# Shaping a minibinder against the sheet of a DUF4440 protein

An arginine, with its long hydrocarbon stem and positively charged tip, projects from a strand of the target, a DUF4440 domain-containing protein from Mesorhizobium. A 63-residue minibinder against this protein was varied step by step, and each mutant was compared with the best design so far, called the template. All structures and binding effects described here were computed, not measured.

Target sequence: MRPVKSFAFAAVLLLSSALSAAAQSARGDIEAALMKFTDAFNSGNAAAVGQLYTEDAAVLPPDGKRVDGRKGVEEFWQGAIKGGMKNLTLKAVEVEESANLAYEVGAFTLDVPSKDGALSTLAGKYIVVWKKGDDGTWRLHRDIWNLGAAQ

Starting binder sequence: MNKVIEKFNGLFMRMYNFGDGTVIYRFQINNLIKYFYSDEDEVVSITEEEFEKLLKIWEEKNA

A model of the two together, with the target as the first chain:
């Protein structure tokens, strides 16, 4: 009975860990994608940033101009990079998944050039709808953010 | 963009921007429904009742 008991306990533990890992795995996969996002942005690689989005993604910046499609999103972030924005950080605060979709609530910081040429740090928060593609990859599908001081 | 409403492929999202840094959200992903409030300091989950009260205020300002 002990070998069967130990195997059943291990199987139950693995199932429990798999369920926990699946929930943490979606969050873990999303956190890994956020690291790829910051790595790509901070190295000036807008094309790599764009590849982290779904083909029909959109970004919804606080100033109201929605940008549609992976190519448009790449150009949007290229404009930010060319404008001197850098040192992006992203932190997932809350992630919850349902099938091939997830939402993430997070916080960001970003250094932007001021009038005087010095860098100012902006802080803000975001909500992202993530979509898991047929290839098993989680990509940004709707990317919504606001600045704390945005008026 | 004061209001964004999208419904497709298991996503139904509604976002209402008050213009002062305050935004309220309703997200539905498949059967999961969540309501959020955000301002300068925080993003927090809120109840449906709290969302509807804030939405009514938004509607009065944007009538």
């Amino acid at each position: 009975m002990r070998p069967v008991k130990s195997f059943a306990f291990a199987a139950v533990l693995l199932l429990s860990s798999a369920l926990s890992a699946a929930a943490q795995s979606a969050r873990g996969d999303i956190e890994a994608a956020l690291m790829k996002f910051t790595d790509a942005f901070n190295s000036g690689n807008a094309a790599a940033v764009g590849q982290l989005y779904t083909e029909d993604a959109a970004v919804l910046p606080p100033d109201g101009k929605r940008v549609d499609g992976r190519k448009g999103v790449e150009e949007f972030w290229q404009g930010a990079i060319k404008g001197g924005m850098k040192n992006l950080t992203l932190k997932a605060v809350e992630v919850e998944e349902s099938a091939n979709l997830a939402y993430e609530v997070g916080a960001f910081t970003l250094d932007v050039p001021s009038k005087d040429g010095a860098l100012s740090t902006l802080a803000g928060k975001y909500i992202v709808v993530w979509k898991k593609g047929d290839d098993g990859t989680w990509r940004l599908h709707r990317d919504i953010w606001n600045l704390g001081a945005a008026q | 963009m004061n209001k964004v409403i999208e419904k497709f492929n298991g996503l139904f999202m509604r976002m209402y921007n008050f213009g002062d840094g305050t935004v309220i959200y309703r997200f539905q992903i498949n059967n999961l429904i969540k309501y959020f409030y955000s301002d300068e300091d925080e993003v927090v989950s809120i109840t449906e009742e709290e969302f509807e009260k804030l939405l009514k205020i938004w509607e009065e300002k944007n009538a």

## The binder's first and fifth strands

F8Q, in the binder's first strand, ranked better than the starting design and became the template. The starting design could not be placed reliably on the target, whereas the mutant settled with Q8 just within reach of target residues D56, H141 and R142. A polar amide probably suited these charged surroundings better than a phenyl ring.

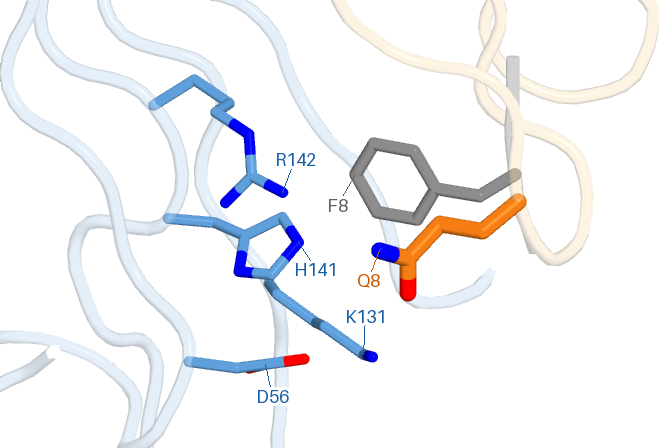
F8Q near target D56, K131, H141 and R142, with the old side chain in gray, the new one in orange and target residues in blue. These views use one predicted model apiece and draw its polar contacts as dashes; only those that persist from model to model count as bonds in the text.

With E42L, in the fifth strand, predicted binding was weaker, and E42 was retained. Both side chains only grazed the target's K125, so the contacts explained little, although a long-range attraction to the lysine may have been lost.

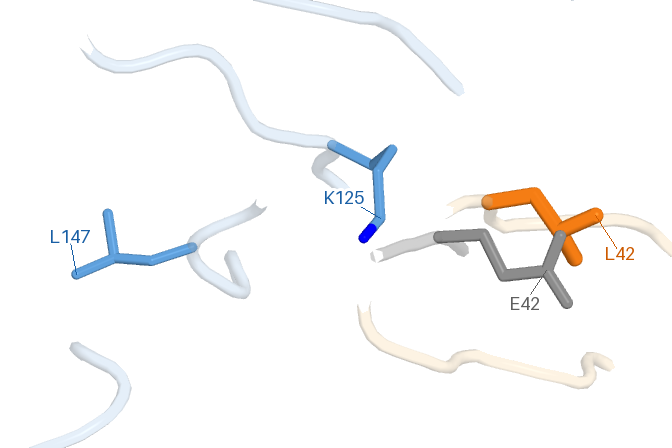
E42L beside target K125 and L147.

The neighboring change V43Q was predicted to be tolerated, with no clear gain, and was not kept. Like valine, glutamine lay against the target's K125 and I127, and it added a hydrogen bond to the backbone of target Y126. Binder Y25 and the backbone of binder D39 also gained hydrogen bonds, to target N146 and K125 respectively. Such bonds may merely repay the cost of taking polar groups out of water.

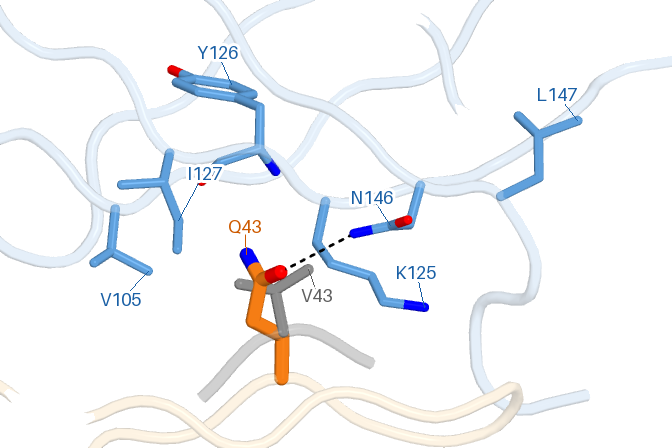
V43Q among target V105, K125, Y126 and I127.

## The middle strands and the target's sheet

The double mutant I29Y/L32A was a poorer predicted binder and was set aside. In the template, I29 on the third strand nestled among target S98, L101, A102 and Y103, while L32 on the fourth rested on target E96 and Y103. The mutant had no dependable placement. Crowding by tyrosine, loss of the leucine's surface, or both could have been responsible.

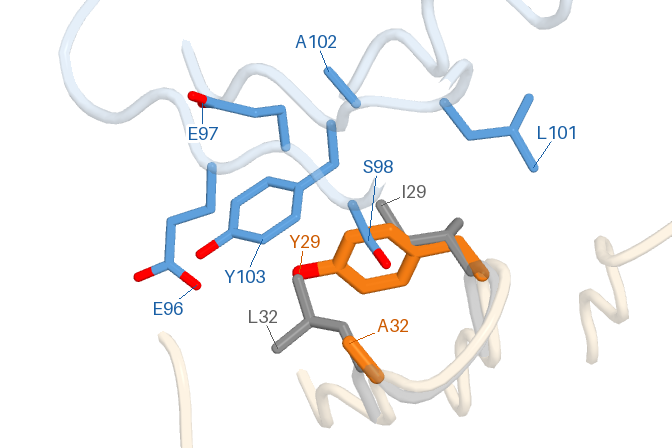
I29Y and L32A facing target E96, S98, L101, A102 and Y103.

M13L, in the second strand, ranked about the same, leaving the template unchanged. Methionine leaned on the target's R142, and leucine reached both that arginine and target V129. One hydrophobic side chain apparently served as well as the other.

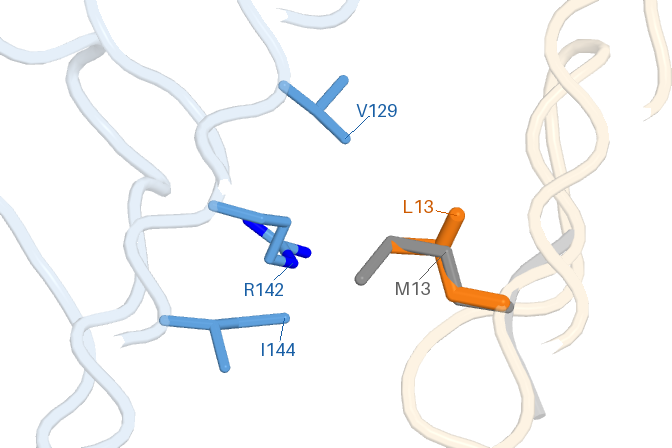
M13L near target V129, R142 and I144.

Together, I29N and V43Q were predicted to be severely damaging, and neither was kept. The binder lost its well-defined position, in which I29 had met target S98, L101, A102 and Y103, and V43 had met target K125 and I127. Because V43Q alone had been neutral in the same template, I29N was the likely cause. A small polar amide is presumably a poor partner for that largely nonpolar patch.

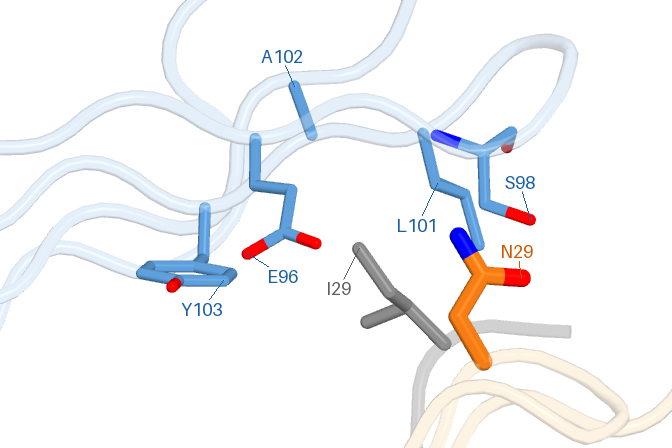
I29N, laid onto the earlier design's pose, near target S98, L101, A102 and Y103.

## The arginine pair and the nonpolar center

The first-strand mutant E6D was predicted to bind more tightly and became the template. Glutamate had formed a salt bridge with the target's R142, whereas aspartate paired with both R66 and R142 of the target. The shorter side chain seemed to hold the same charge in a more useful place. Farther away, the backbone of binder I29 gained a hydrogen bond to target S98.

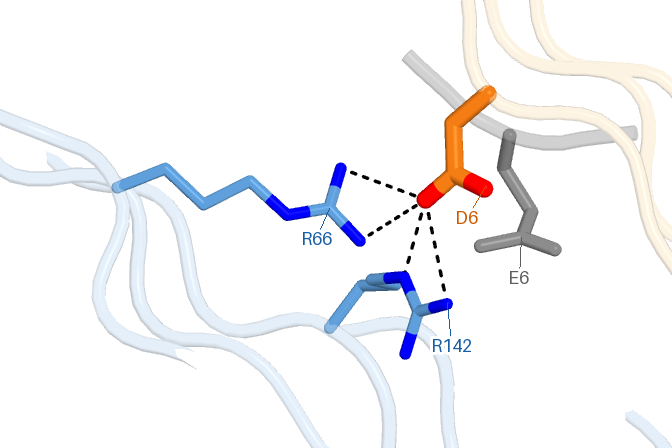
E6D with target R66 and R142.

Combining M13L with F27I made predicted binding stronger, and both changes were carried forward. In this template M13 only brushed target L60 and I144, whereas L13 sat firmly against I144. On the third strand, F27 had spanned target I127, V129 and I144, while I27 engaged just I127. Binder S38 and the backbone of binder G21 gained hydrogen bonds to target N146, replacing one from the D39 backbone; binder L32 and S45 lost contacts with target S98 and E94 respectively. The earlier neutrality of M13L hinted at a role for F27I, but the template had since changed, so the pair shared the credit.

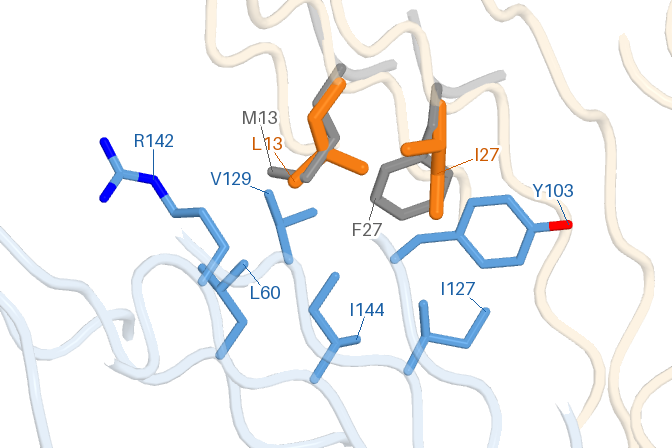
F27I and M13L over target L60, Y103, I127, V129, R142 and I144.

Y25E with N31D ranked worse, and the template stood. The binder's Y25 had covered target I127 and I144, which glutamate scarcely reached, while loop position 31 stayed at the fringe of target S98. The backbone hydrogen bond from binder I29 to S98 also disappeared. Exchanging a ring for a charge beside two isoleucines was a plausible cost, though neither change was tested alone.

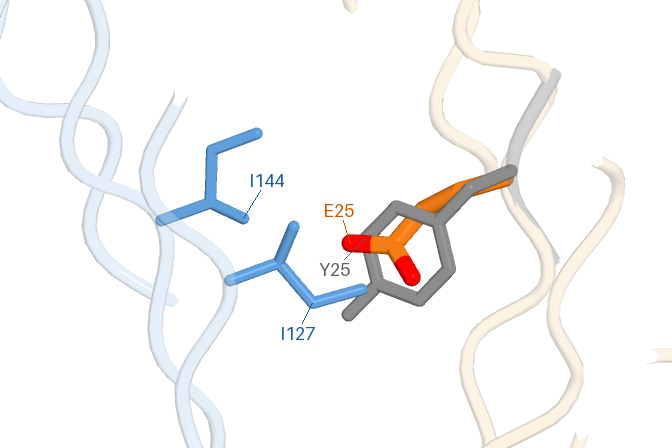
Y25E beside target I127 and I144.

The I29L/L32Q mutant was predicted to bind more weakly and was dropped. L29 kept the backbone hydrogen bond to target S98 and still met target L101 and A102, but its packing moved from S98 to target Y103. Q32 gave up the leucine's contact with Y103 and hydrogen-bonded to target E96, while binder N30 gained a bond to S98. The added polar contacts apparently did not offset the altered nonpolar fit, and either change could have been at fault.

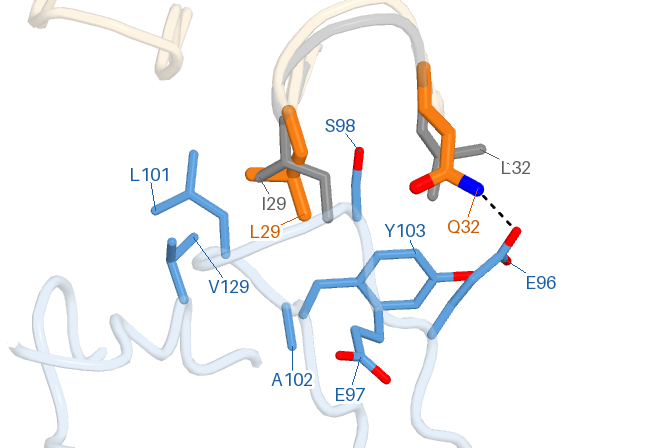
I29L and L32Q near target E96, S98, L101, A102 and Y103.

I27T produced a far poorer predicted binder, so isoleucine stayed. Threonine left the target's I127 to lie against target Y103 and hydrogen-bond with it, and the whole binder shifted. Binder I29 gained contact with Y103, but hydrogen bonds from binder Q8, G21 and I29 to target H141, N146 and S98 were lost. Both side chains are β-branched, which suggested that position 27 needed the nonpolar bulk that isoleucine and phenylalanine supplied.

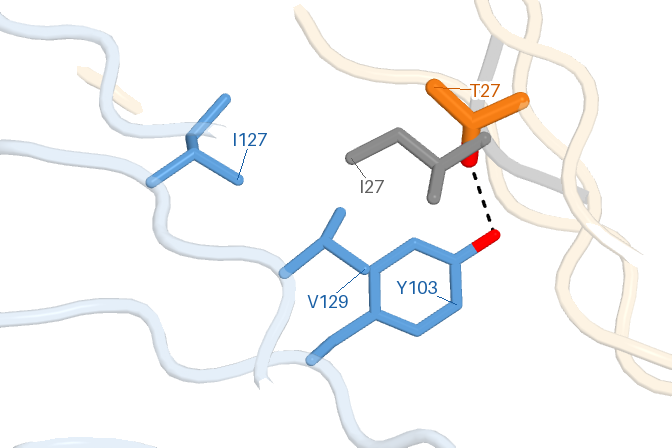
I27T among target Y103, I127 and V129.

For D6T, predicted binding was weaker, and the aspartate was retained. Salt bridges with the target's R66 and R142 gave way to glancing contacts. Binder I27 also lost its hold on target I127, although the backbone of binder D39 gained a hydrogen bond to target N146. Taken with E6D, this implied that both negative charge and its placement mattered here.

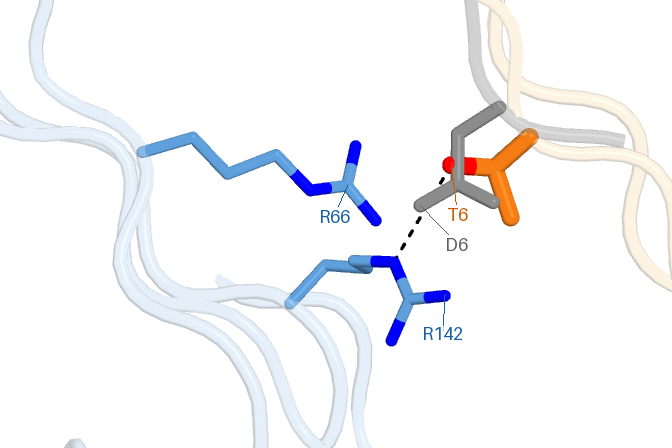
D6T with target R66 and R142.

## The flanks of the interface

V43L was predicted to be advantageous and entered the template. Leucine touched the same target residues as valine, namely V105, K125 and I127, and binder E40 gained contact with target A149. The larger side chain may have filled the space more completely. Glutamine had added length without benefit in an earlier template, so the extra volume probably had to be nonpolar.

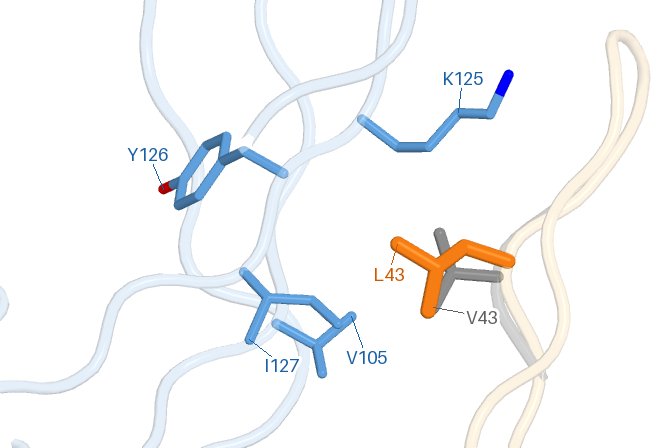
V43L against target V105, K125, Y126 and I127.

The triple mutant Q8E/N9D/M15V ranked better, and all three changes were adopted. E8 preserved glutamine's hydrogen bond and packing with target H141 and added a salt bridge to target R142, but a hydrogen bond to target D56 was replaced by a close approach of like charges. Loop position 9 made no lasting contact before or after, and position 15 only skimmed target I144 in both forms. Binder L13 gained contact with R142, while binder L32 and E40 drew away from target Y103 and A149. The salt bridge offered a plausible explanation, but no mutant isolated it.

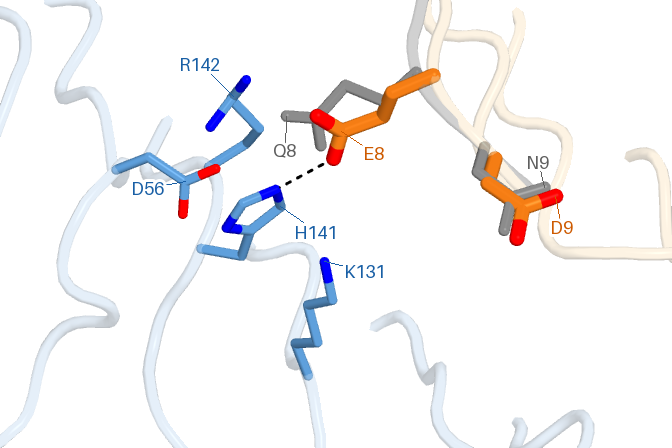
Q8E and N9D near target D56, K131, H141 and R142.

With L13D, predicted binding was far weaker, and leucine remained. L13 had pressed against the target's R142 and I144, whereas aspartate hardly reached the arginine and lost the isoleucine. Renewed contact between binder L32 and target Y103 did not compensate. A nearby arginine does not always call for an acid: this position, which accepted methionine and leucine, seemed to need a hydrophobic surface.

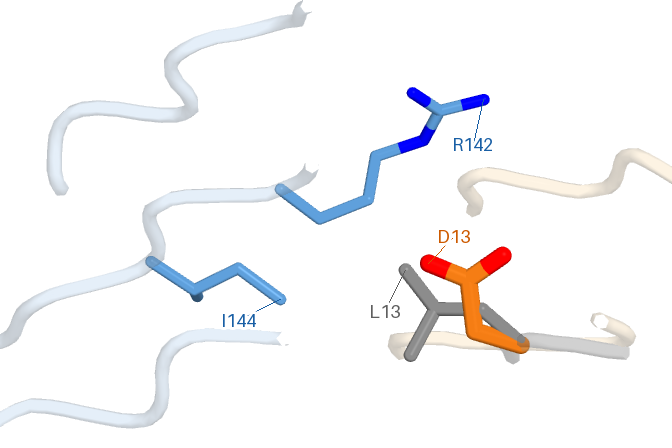
L13D beside target R142 and I144.

N31A left predicted binding essentially unchanged and was not adopted. Asparagine and alanine each made only marginal contact with the target's S98, as might be expected of a loop position that contributed little.

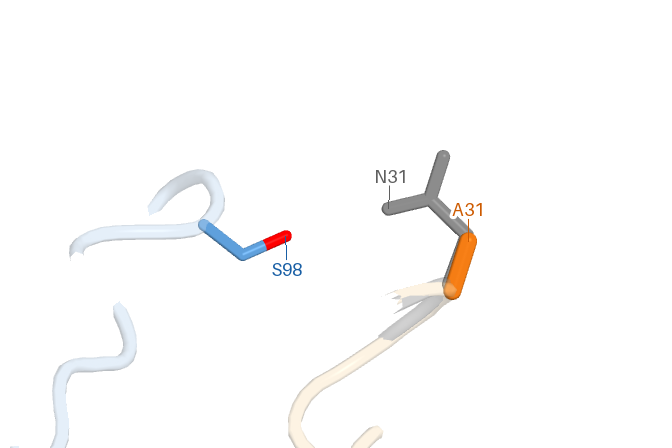
N31A near target S98.

## The interface as a whole

The best design was the template established by Q8E/N9D/M15V. It differed from the start by E6D, F8E, N9D, M13L, M15V, F27I and V43L, ranked far better, and had a confidently predicted interface.

Final binder sequence: MNKVIDKEDGLFLRVYNFGDGTVIYRIQINNLIKYFYSDEDELVSITEEEFEKLLKIWEEKNA

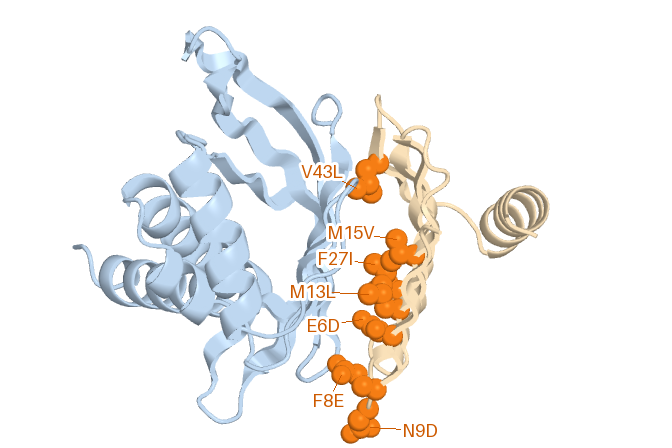
The final complex, with the target in pale blue, the binder in pale orange and side chains that differ from the start as orange spheres.

The predictions favored a nonpolar binder face with acids along one edge. At binder position 6 they preferred aspartate, which reached target R66 and R142. Position 8 suited a polar residue beside target H141, and glutamate there also paired with R142. Hydrophobic side chains were favored at binder L13 against target R142 and I144, at I27 against target I127, at I29 against target L101 and A102, and at L43 against target V105, K125 and I127.

Binder Y25 added a ring over target I127 and a hydrogen bond to target N146. Binder V4, L11, K34 and F36 also lay against the target's sheet, although they were never varied. The predictions argued against small polar or charged residues at binder positions 13, 27 and probably 29, against removing the acids at positions 6 and 42, and against trading nonpolar fit for extra hydrogen bonds.